Student: The target is a DUF3024 domain-containing protein from Flexivirga.

Target sequence: MVWRRKIPETDVARLQRWCDSKVPPGARHEVRIEYHIRGAFVTLCESRPHWSGDGGWTHRKFFQLRYYEDERQWGLYYYKPYTDRWGRYARGGVHSGSMVQMLEEVDFNSGRIFSDRF

Starting minibinder sequence: NSGVDPDDLLTLAPARLKSGEFVEVALGGDAVEVMVGDRKVAEIPYPDEKARDEAVEILKENYREIIRDVVKRLGFDPETIVSFNLAVA

Modelled complex:
Amino acid sequence: MVWRRKIPETDVARLQRWCDSKVPPGARHEVRIEYHIRGAFVTLCESRPHWSGDGGWTHRKFFQLRYYEDERQWGLYYYKPYTDRWGRYARGGVHSGSMVQMLEEVDFNSGRIFSDRF
Amino acid sequence: NSGVDPDDLLTLAPARLKSGEFVEVALGGDAVEVMVGDRKVAEIPYPDEKARDEAVEILKENYREIIRDVVKRLGFDPETIVSFNLAVA
């Protein structure tokens, strides 16, 4: 059975490849970039082993992508940890676009709004 | 946390104004939020689950009209809206 998706499957494949590219194969036991899809909402987390060494992982919110179905475009959101809320990304006049364009904005990390580590 | 969890969003209707400001209607699991930029300017709890489900369907079908009305009530000019969008969970 083929499920009807809220977001394009080719964009999910691009996102998966991007996530994999951020972590060298030898470092996957130390850090991972993971995503969770809920309809048109895709939340990206940086995951690291719990400091206690109990086999658990911590998940730190990184950025979020929201798919605008009628425009066939993505909106990009950055995480504000102090308020536990998402802020709308709009730096350099870029406020929506393709999955590739949004991931390029995250890679550029203007003002280090997404992460100091990448 | 005293507010609606942003990861509980069910539907989002953003609109961008000529000024560059965003006005957004966000339907979370427990309440409707109205945002201007990153500021929450209103939060309206649903009276029950039926009201929530109805609000989701109404927004999905009428988001342009609804957000124009919201923009006007907030004191902005609806004619300055340059784009409408909808994201459904």

Tutor: Every structure and effect on binding here is a model's prediction, untested by any assay.

Student: In the first round, with L12F and N85D in the binder, is binding tightened or loosened?

Tutor: Loosened, by the look of the prediction. Leu12, in the first strand, becomes aromatic, and Asn85, in a loop, becomes negatively charged. Neither version can be placed reliably on the target, so contacts offer no explanation, and neither replacement can be singled out. The starting sequence remains the working design.

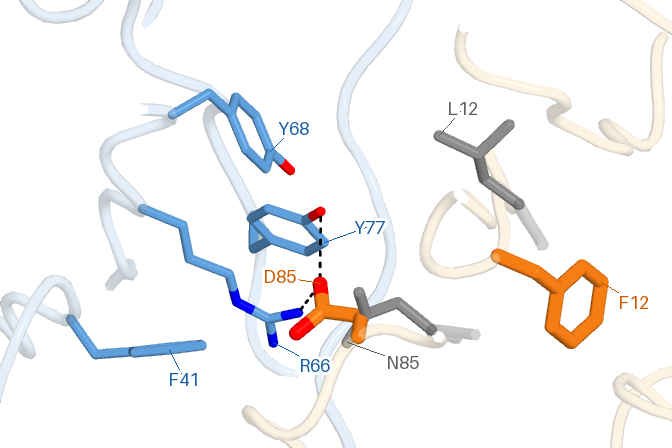
L12F and N85D near target Phe41, Arg66, Tyr68 and Tyr77, with the old binder laid onto the new pose, old side chains gray, new ones orange and target residues blue. In every panel, a dashed line is a polar contact in that particular model; the text goes by what most predictions agree on, which may be fewer bonds.

Student: Is the L9P variant predicted to bind more strongly?

Tutor: No, it appears to bind more weakly. Proline restricts the loop's backbone and offers less hydrophobic surface than Leu9. Either could matter, but the docking is uncertain both before and after.

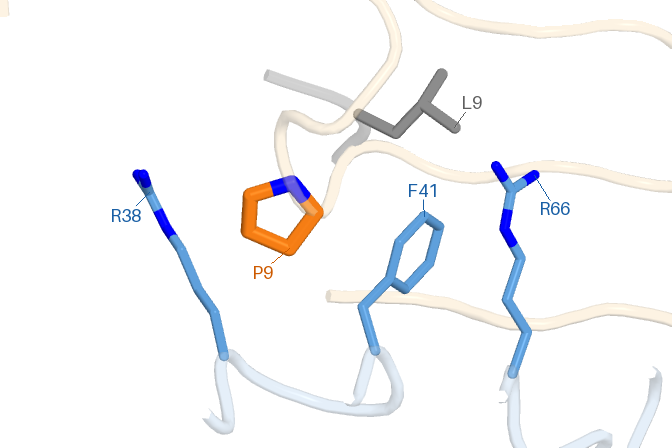
L9P with target Arg38, Phe41 and Arg66.

Student: Would E24F make the binder better?

Tutor: Probably not; it looks worse in the model. The binder's second strand trades a charged side chain for an aromatic ring, and there is still no dependable interface to show why that hurts.

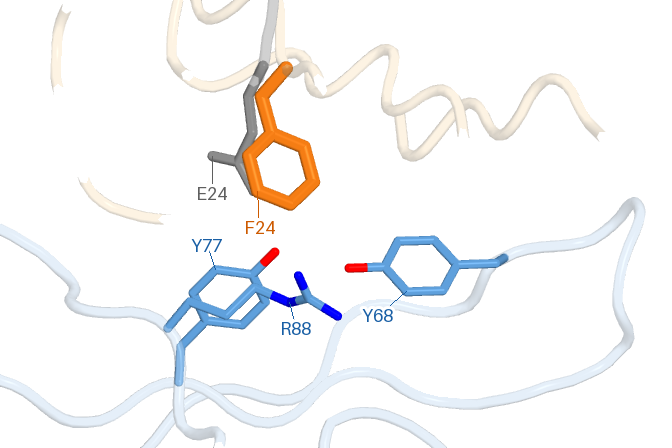
E24F beside target Tyr68, Tyr77 and Arg88.

Student: True or false: Y63R would boost affinity for the target.

Tutor: False; predicted affinity goes down. A flexible, positive side chain replaces a ring in the binder's first helix. The binding geometry stays unresolved, and so does the cause.

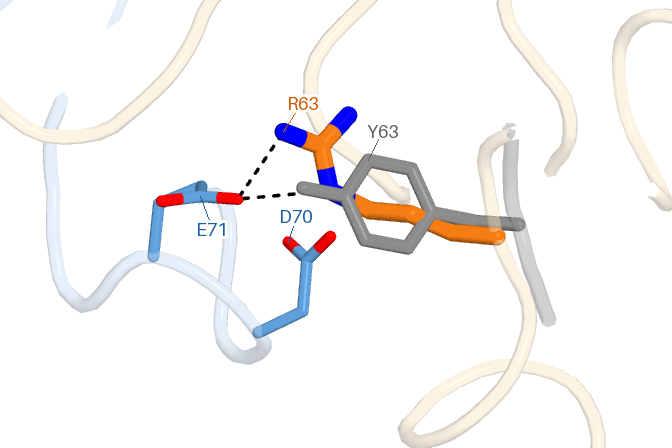
Y63R near target Asp70 and Glu71, with the old binder laid onto the new pose.

Student: What do V88M and A89T do to the strength of the complex?

Tutor: They weaken it, according to the model. The binder's last two residues both grow, but without a credible placement I cannot trace the loss to either.

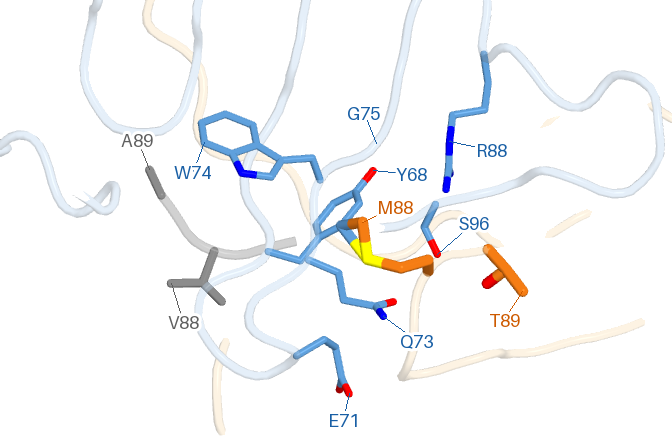
V88M and A89T near target Tyr68, Glu71 and Trp74, with the old binder overlaid on the new pose.

Student: With D8R, is binding tightened or loosened?

Tutor: Loosened, the prediction suggests. Reversing this loop residue's charge leaves the binder's position in doubt, so no particular repulsion can be blamed.

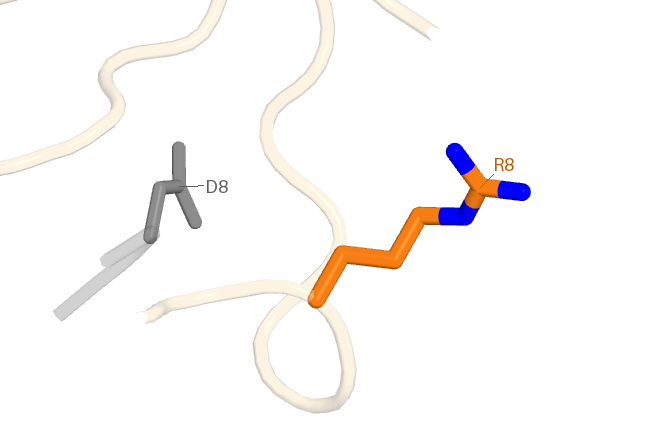
D8R, with the old binder laid onto the new pose and no target residue close enough to draw.

Student: Is the A89K variant predicted to bind more strongly?

Tutor: No, it appears weaker. A long, positive side chain at the binder's end brings no clear binding mode to interpret. The working design is still the starting sequence.

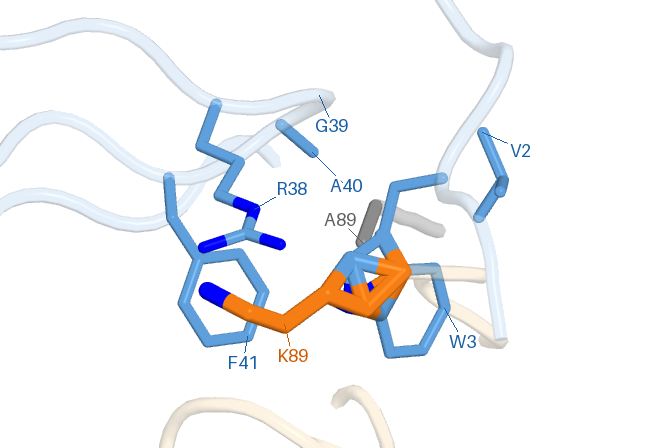
A89K with target Arg38, Gly39, Ala40 and Phe41.

Student: Would G28Y make the binder better?

Tutor: Probably, yes; predicted binding improves. The complex now has a well-defined arrangement, with Tyr28, in the binder's second strand, resting against target Arg85. A ring offers arginine a broad surface that glycine lacks, and tyrosine generally suits strands better, so both packing and a steadier strand may contribute. G28Y joins the working design.

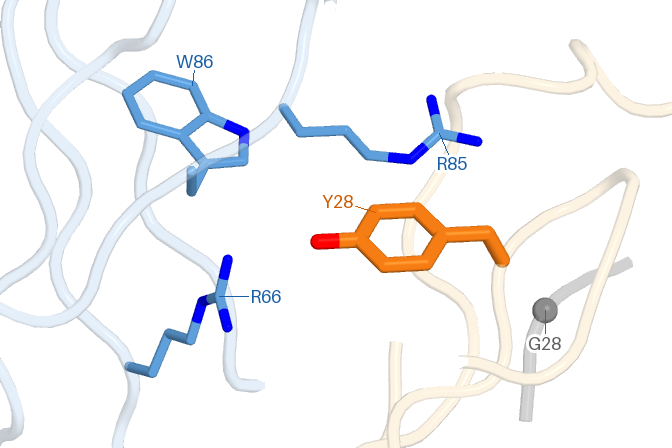
G28Y with target Arg66, Arg85 and Trp86.

Student: True or false: P14I with F22W would boost affinity.

Tutor: False; computed affinity falls sharply. In the working design, binder Pro14 lies against target Tyr68, and binder Phe22 against target Arg88 and His95. With both strand residues replaced, the docking becomes unreliable. A close fit may have been disturbed, but this round cannot say by which replacement.

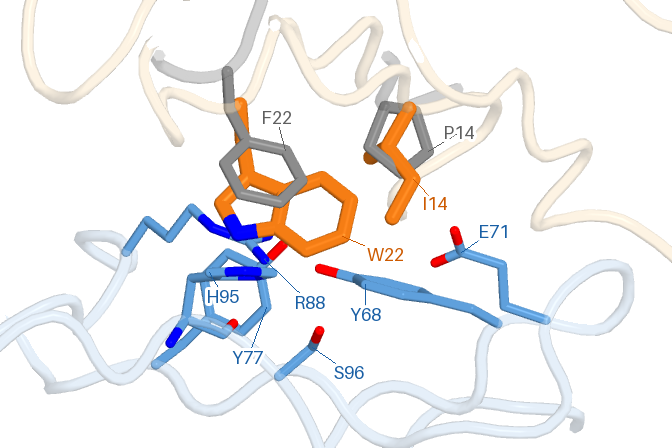
P14I and F22W laid onto the earlier pose, near target Tyr68, Arg88 and His95.

Student: What does N85I do to the strength of the complex?

Tutor: It weakens it greatly in the model. Binder Asn85 touches target Tyr68 and Glu71, hydrogen bonding to Glu71 and to the backbone of Asp70 and Glu71. With isoleucine, the binder has no settled position. A branched, nonpolar side chain seems poorly suited to this acidic target loop.

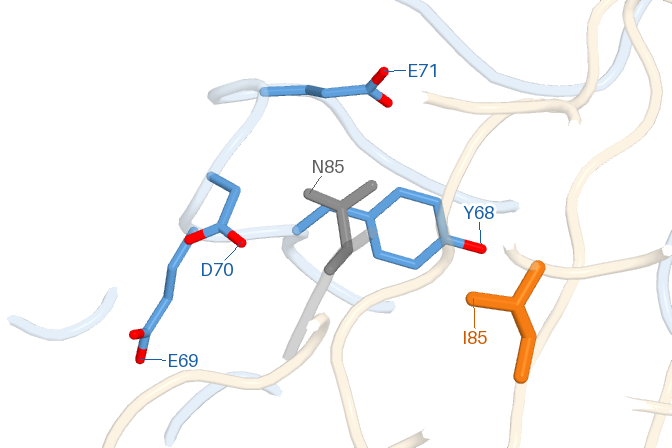
N85I laid onto the earlier pose, beside target Tyr68, Glu69, Asp70 and Glu71.

Student: With A87Y and V88W, is binding tightened or loosened?

Tutor: Much loosened, by the look of the prediction. Binder Ala87 sits against target Phe41, while binder Val88 pairs its backbone with that of target Ala40. The variant no longer docks convincingly. Two large rings may crowd a stretch where the chains must come close, though their effects cannot be separated.

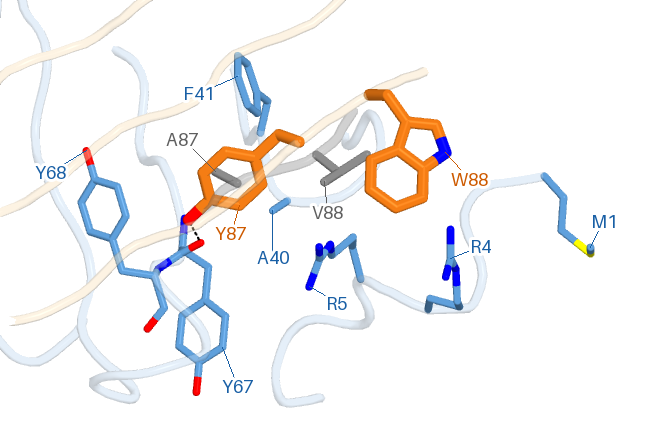
A87Y and V88W with target Ala40, Phe41, Tyr67 and Tyr68.

Student: Is the L86S variant predicted to bind more strongly?

Tutor: No, it appears to bind far more weakly. Binder Leu86 makes a backbone hydrogen bond with the backbone of target Glu69. Serine could make that too, so the bond does not explain why the placement becomes uncertain. Perhaps leucine's side chain holds the loop in shape.

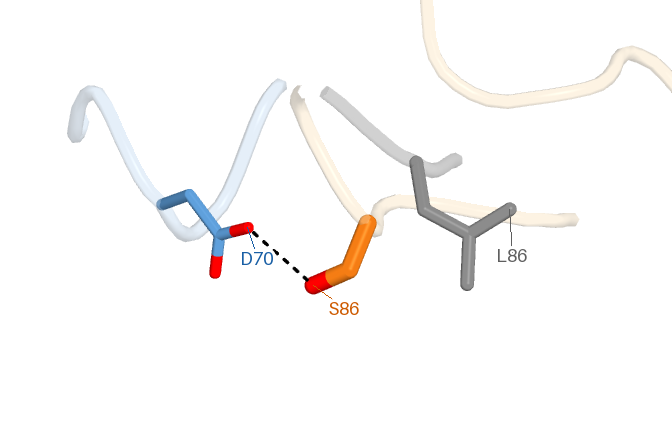
L86S with target Asp70.

Student: Would L12M make the binder better?

Tutor: Probably, yes, and the predicted gain is large. Binder Leu12 only grazes target Phe41, Arg66, Tyr68 and Tyr77, whereas Met12 settles against Phe41 and Arg66. Its longer, unbranched chain plausibly reaches a surface that leucine cannot.

Elsewhere, binder Asp7 and Asp8 gain salt bridges to target Arg38 and Arg85 respectively, and binder Glu24 meets target Arg88, although binder Ser83 loses a hydrogen bond to target Glu71. The working design now carries G28Y and L12M.

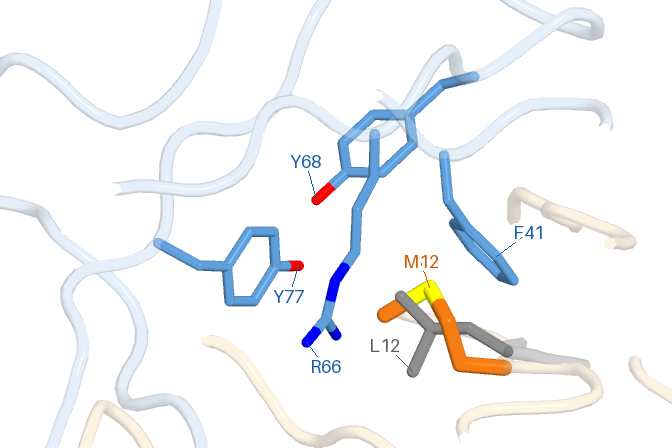
L12M among target Phe41, Arg66, Tyr68 and Tyr77.

Student: True or false: N85S would boost affinity.

Tutor: False; predicted affinity stays about level. Binder Ser85 still touches target Tyr68 but gives up asparagine's contacts with Glu71. The salt bridges just gained disappear, as does a hydrogen bond from binder Leu9's backbone to target Arg38. Binder Asp8 pairs with Arg38 instead, and binder Asp7 comes against the like-charged target Asp84.

Since serine is tolerated where isoleucine was not, being small and polar may matter more here than asparagine's particular hydrogen bonds. The working design keeps Asn85.

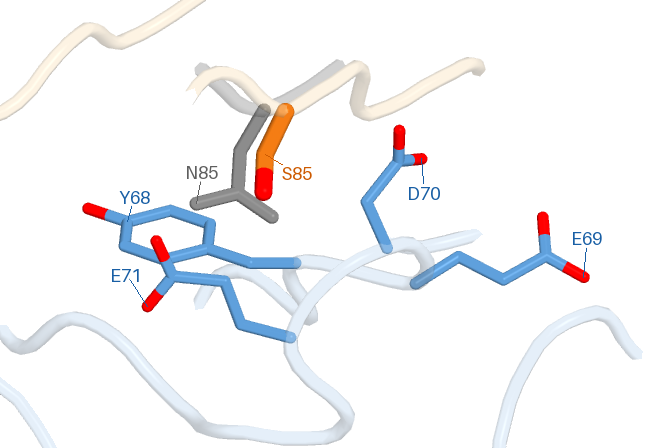
N85S beside target Tyr68, Glu69, Asp70 and Glu71.

Student: What do F84P and A89Q do to the strength of the complex?

Tutor: They are predicted to weaken it greatly. Binder position 84 still just brushes target Asp70, and Gln89 meets target Arg38 and Phe41 as alanine did. Binder Ser83 regains its bond to target Glu71, while the binder's Asp7 and Asp8 salt bridges and Leu9 backbone bond go.

Similar losses cost little with N85S, so the contacts explain this poorly. Proline may distort the binder's fifth strand, but its effect is not isolated.

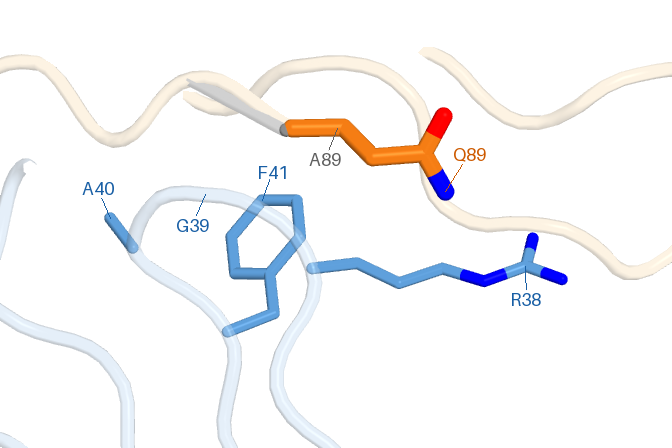
A89Q with target Arg38, Gly39, Ala40 and Phe41.

Student: With P6W and D7S, is binding tightened or loosened?

Tutor: Tightened, going by the model. Binder Pro6 touches only target Thr43, while Trp6 spreads across His36, Thr43 and Cys45. Binder Ser7 keeps a hydrogen bond to target Gln64, and bonds to Arg38 through its backbone in place of aspartate's salt bridge.

Binder Asp5 gains a backbone hydrogen bond to target Lys61, and binder Glu43 a salt bridge to target Arg85, while Leu9's backbone bond is lost. The broad indole may cover the target's strands better, but the credit belongs to the pair. Both enter the working design.

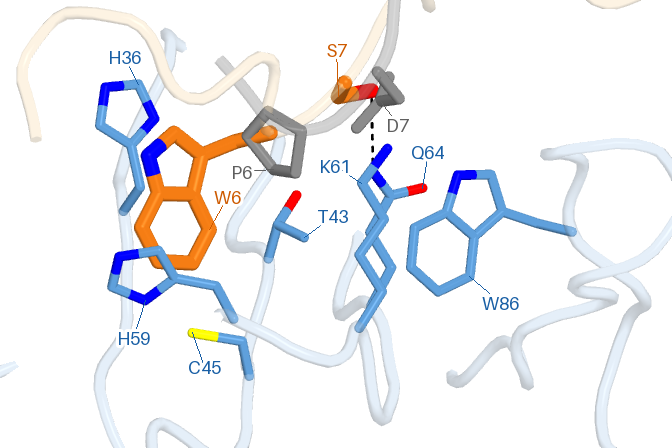
P6W and D7S with target His36, Thr43, Cys45, Lys61 and Gln64.

Student: Is the variant adding F22W alone predicted to bind more strongly?

Tutor: No, it appears comparable. Binder Trp22 keeps the contacts with target Arg88 and His95, reaches Tyr68 and Ser96, and hydrogen bonds to His95. The extra contacts bring no evident benefit, so Phe22 stays. This makes P14I the likelier cause of the earlier paired loss, although the working design has changed since then.

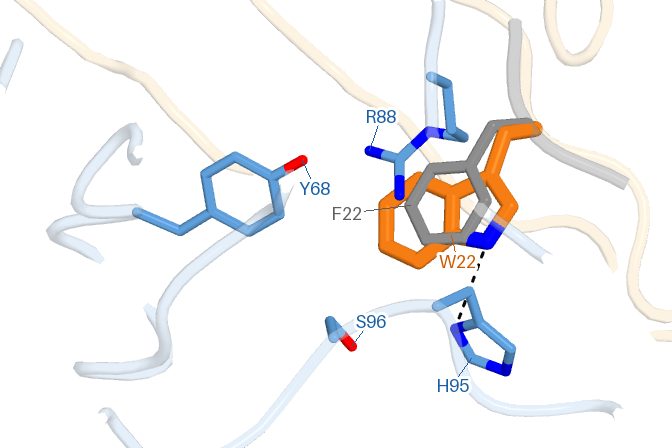
F22W with target Tyr68, Arg88, His95 and Ser96.

Student: Would L9D with M35W make the binder better?

Tutor: Probably not; it looks far worse in the prediction. Binder Leu9 lies against target Phe41 and Arg66, and Asp9 exchanges that for a salt bridge to Arg38. Binder Met35 skims target Lys80 and Trp86, and Trp35 merely skims Arg85.

Binder Leu10 and Ser83 pick up contacts with target Phe41 and Glu71 respectively, but binder Ser7 loses its bond to target Gln64, and binder Glu24 lets go of target Tyr77. The salt bridge may be poor compensation for leucine's packing, though M35W could contribute too. Neither is kept.

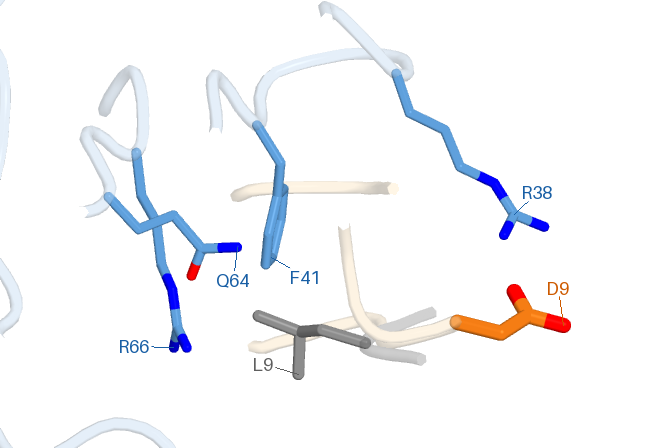
L9D with target Arg38, Phe41, Gln64 and Arg66.

Student: Which design comes out best overall?

Tutor: The one with P6W, D7S, L12M and G28Y, which is predicted to bind far better than the start, through a confidently modelled interface.

Its sequence: NSGVDWSDLLTMAPARLKSGEFVEVALYGDAVEVMVGDRKVAEIPYPDEKARDEAVEILKENYREIIRDVVKRLGFDPETIVSFNLAVA

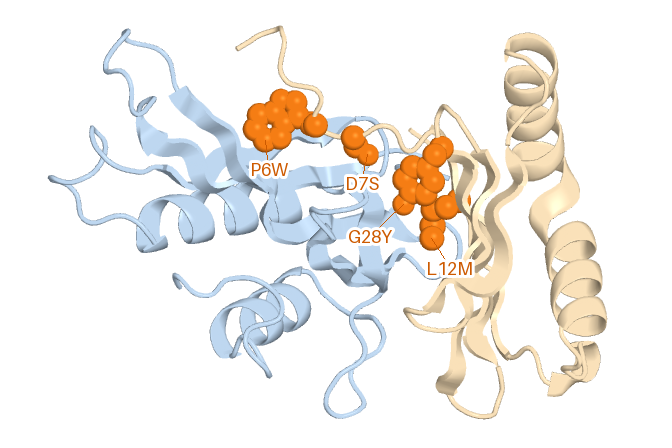
The whole final complex, with the target pale blue, the binder pale orange and side chains that differ from the start as orange spheres.

Student: What does this target want from a binder?

Tutor: The predictions favor well-fitted hydrophobic and aromatic side chains against its strands: binder Leu9 and a flexible Met12 on target Phe41 and Arg66, Tyr28 on target Arg85 and Trp86, and Trp6, accompanied by Ser7, over target His36, Thr43 and Cys45. They also favor keeping Pro14 against target Tyr68, and either phenylalanine or tryptophan at position 22.

Polar contacts complete the modelled interface. Binder Asp30, Glu33 and Glu43 pair with target Arg85, binder Glu24 with target Arg88, and binder Tyr63 and Arg64 with target Asp70, though their individual worth is uncertain.

The binder's tail bonds to the backbone of target Glu69 and Ala40. There the predictions favor a small, neutral, polar residue at 85, leucine at 86 and compact residues afterward. They argue against isoleucine at 85 and serine at 86. On the evidence of paired replacements only, they also argue against large rings at 87 and 88, proline at 84 and a negative charge at 9.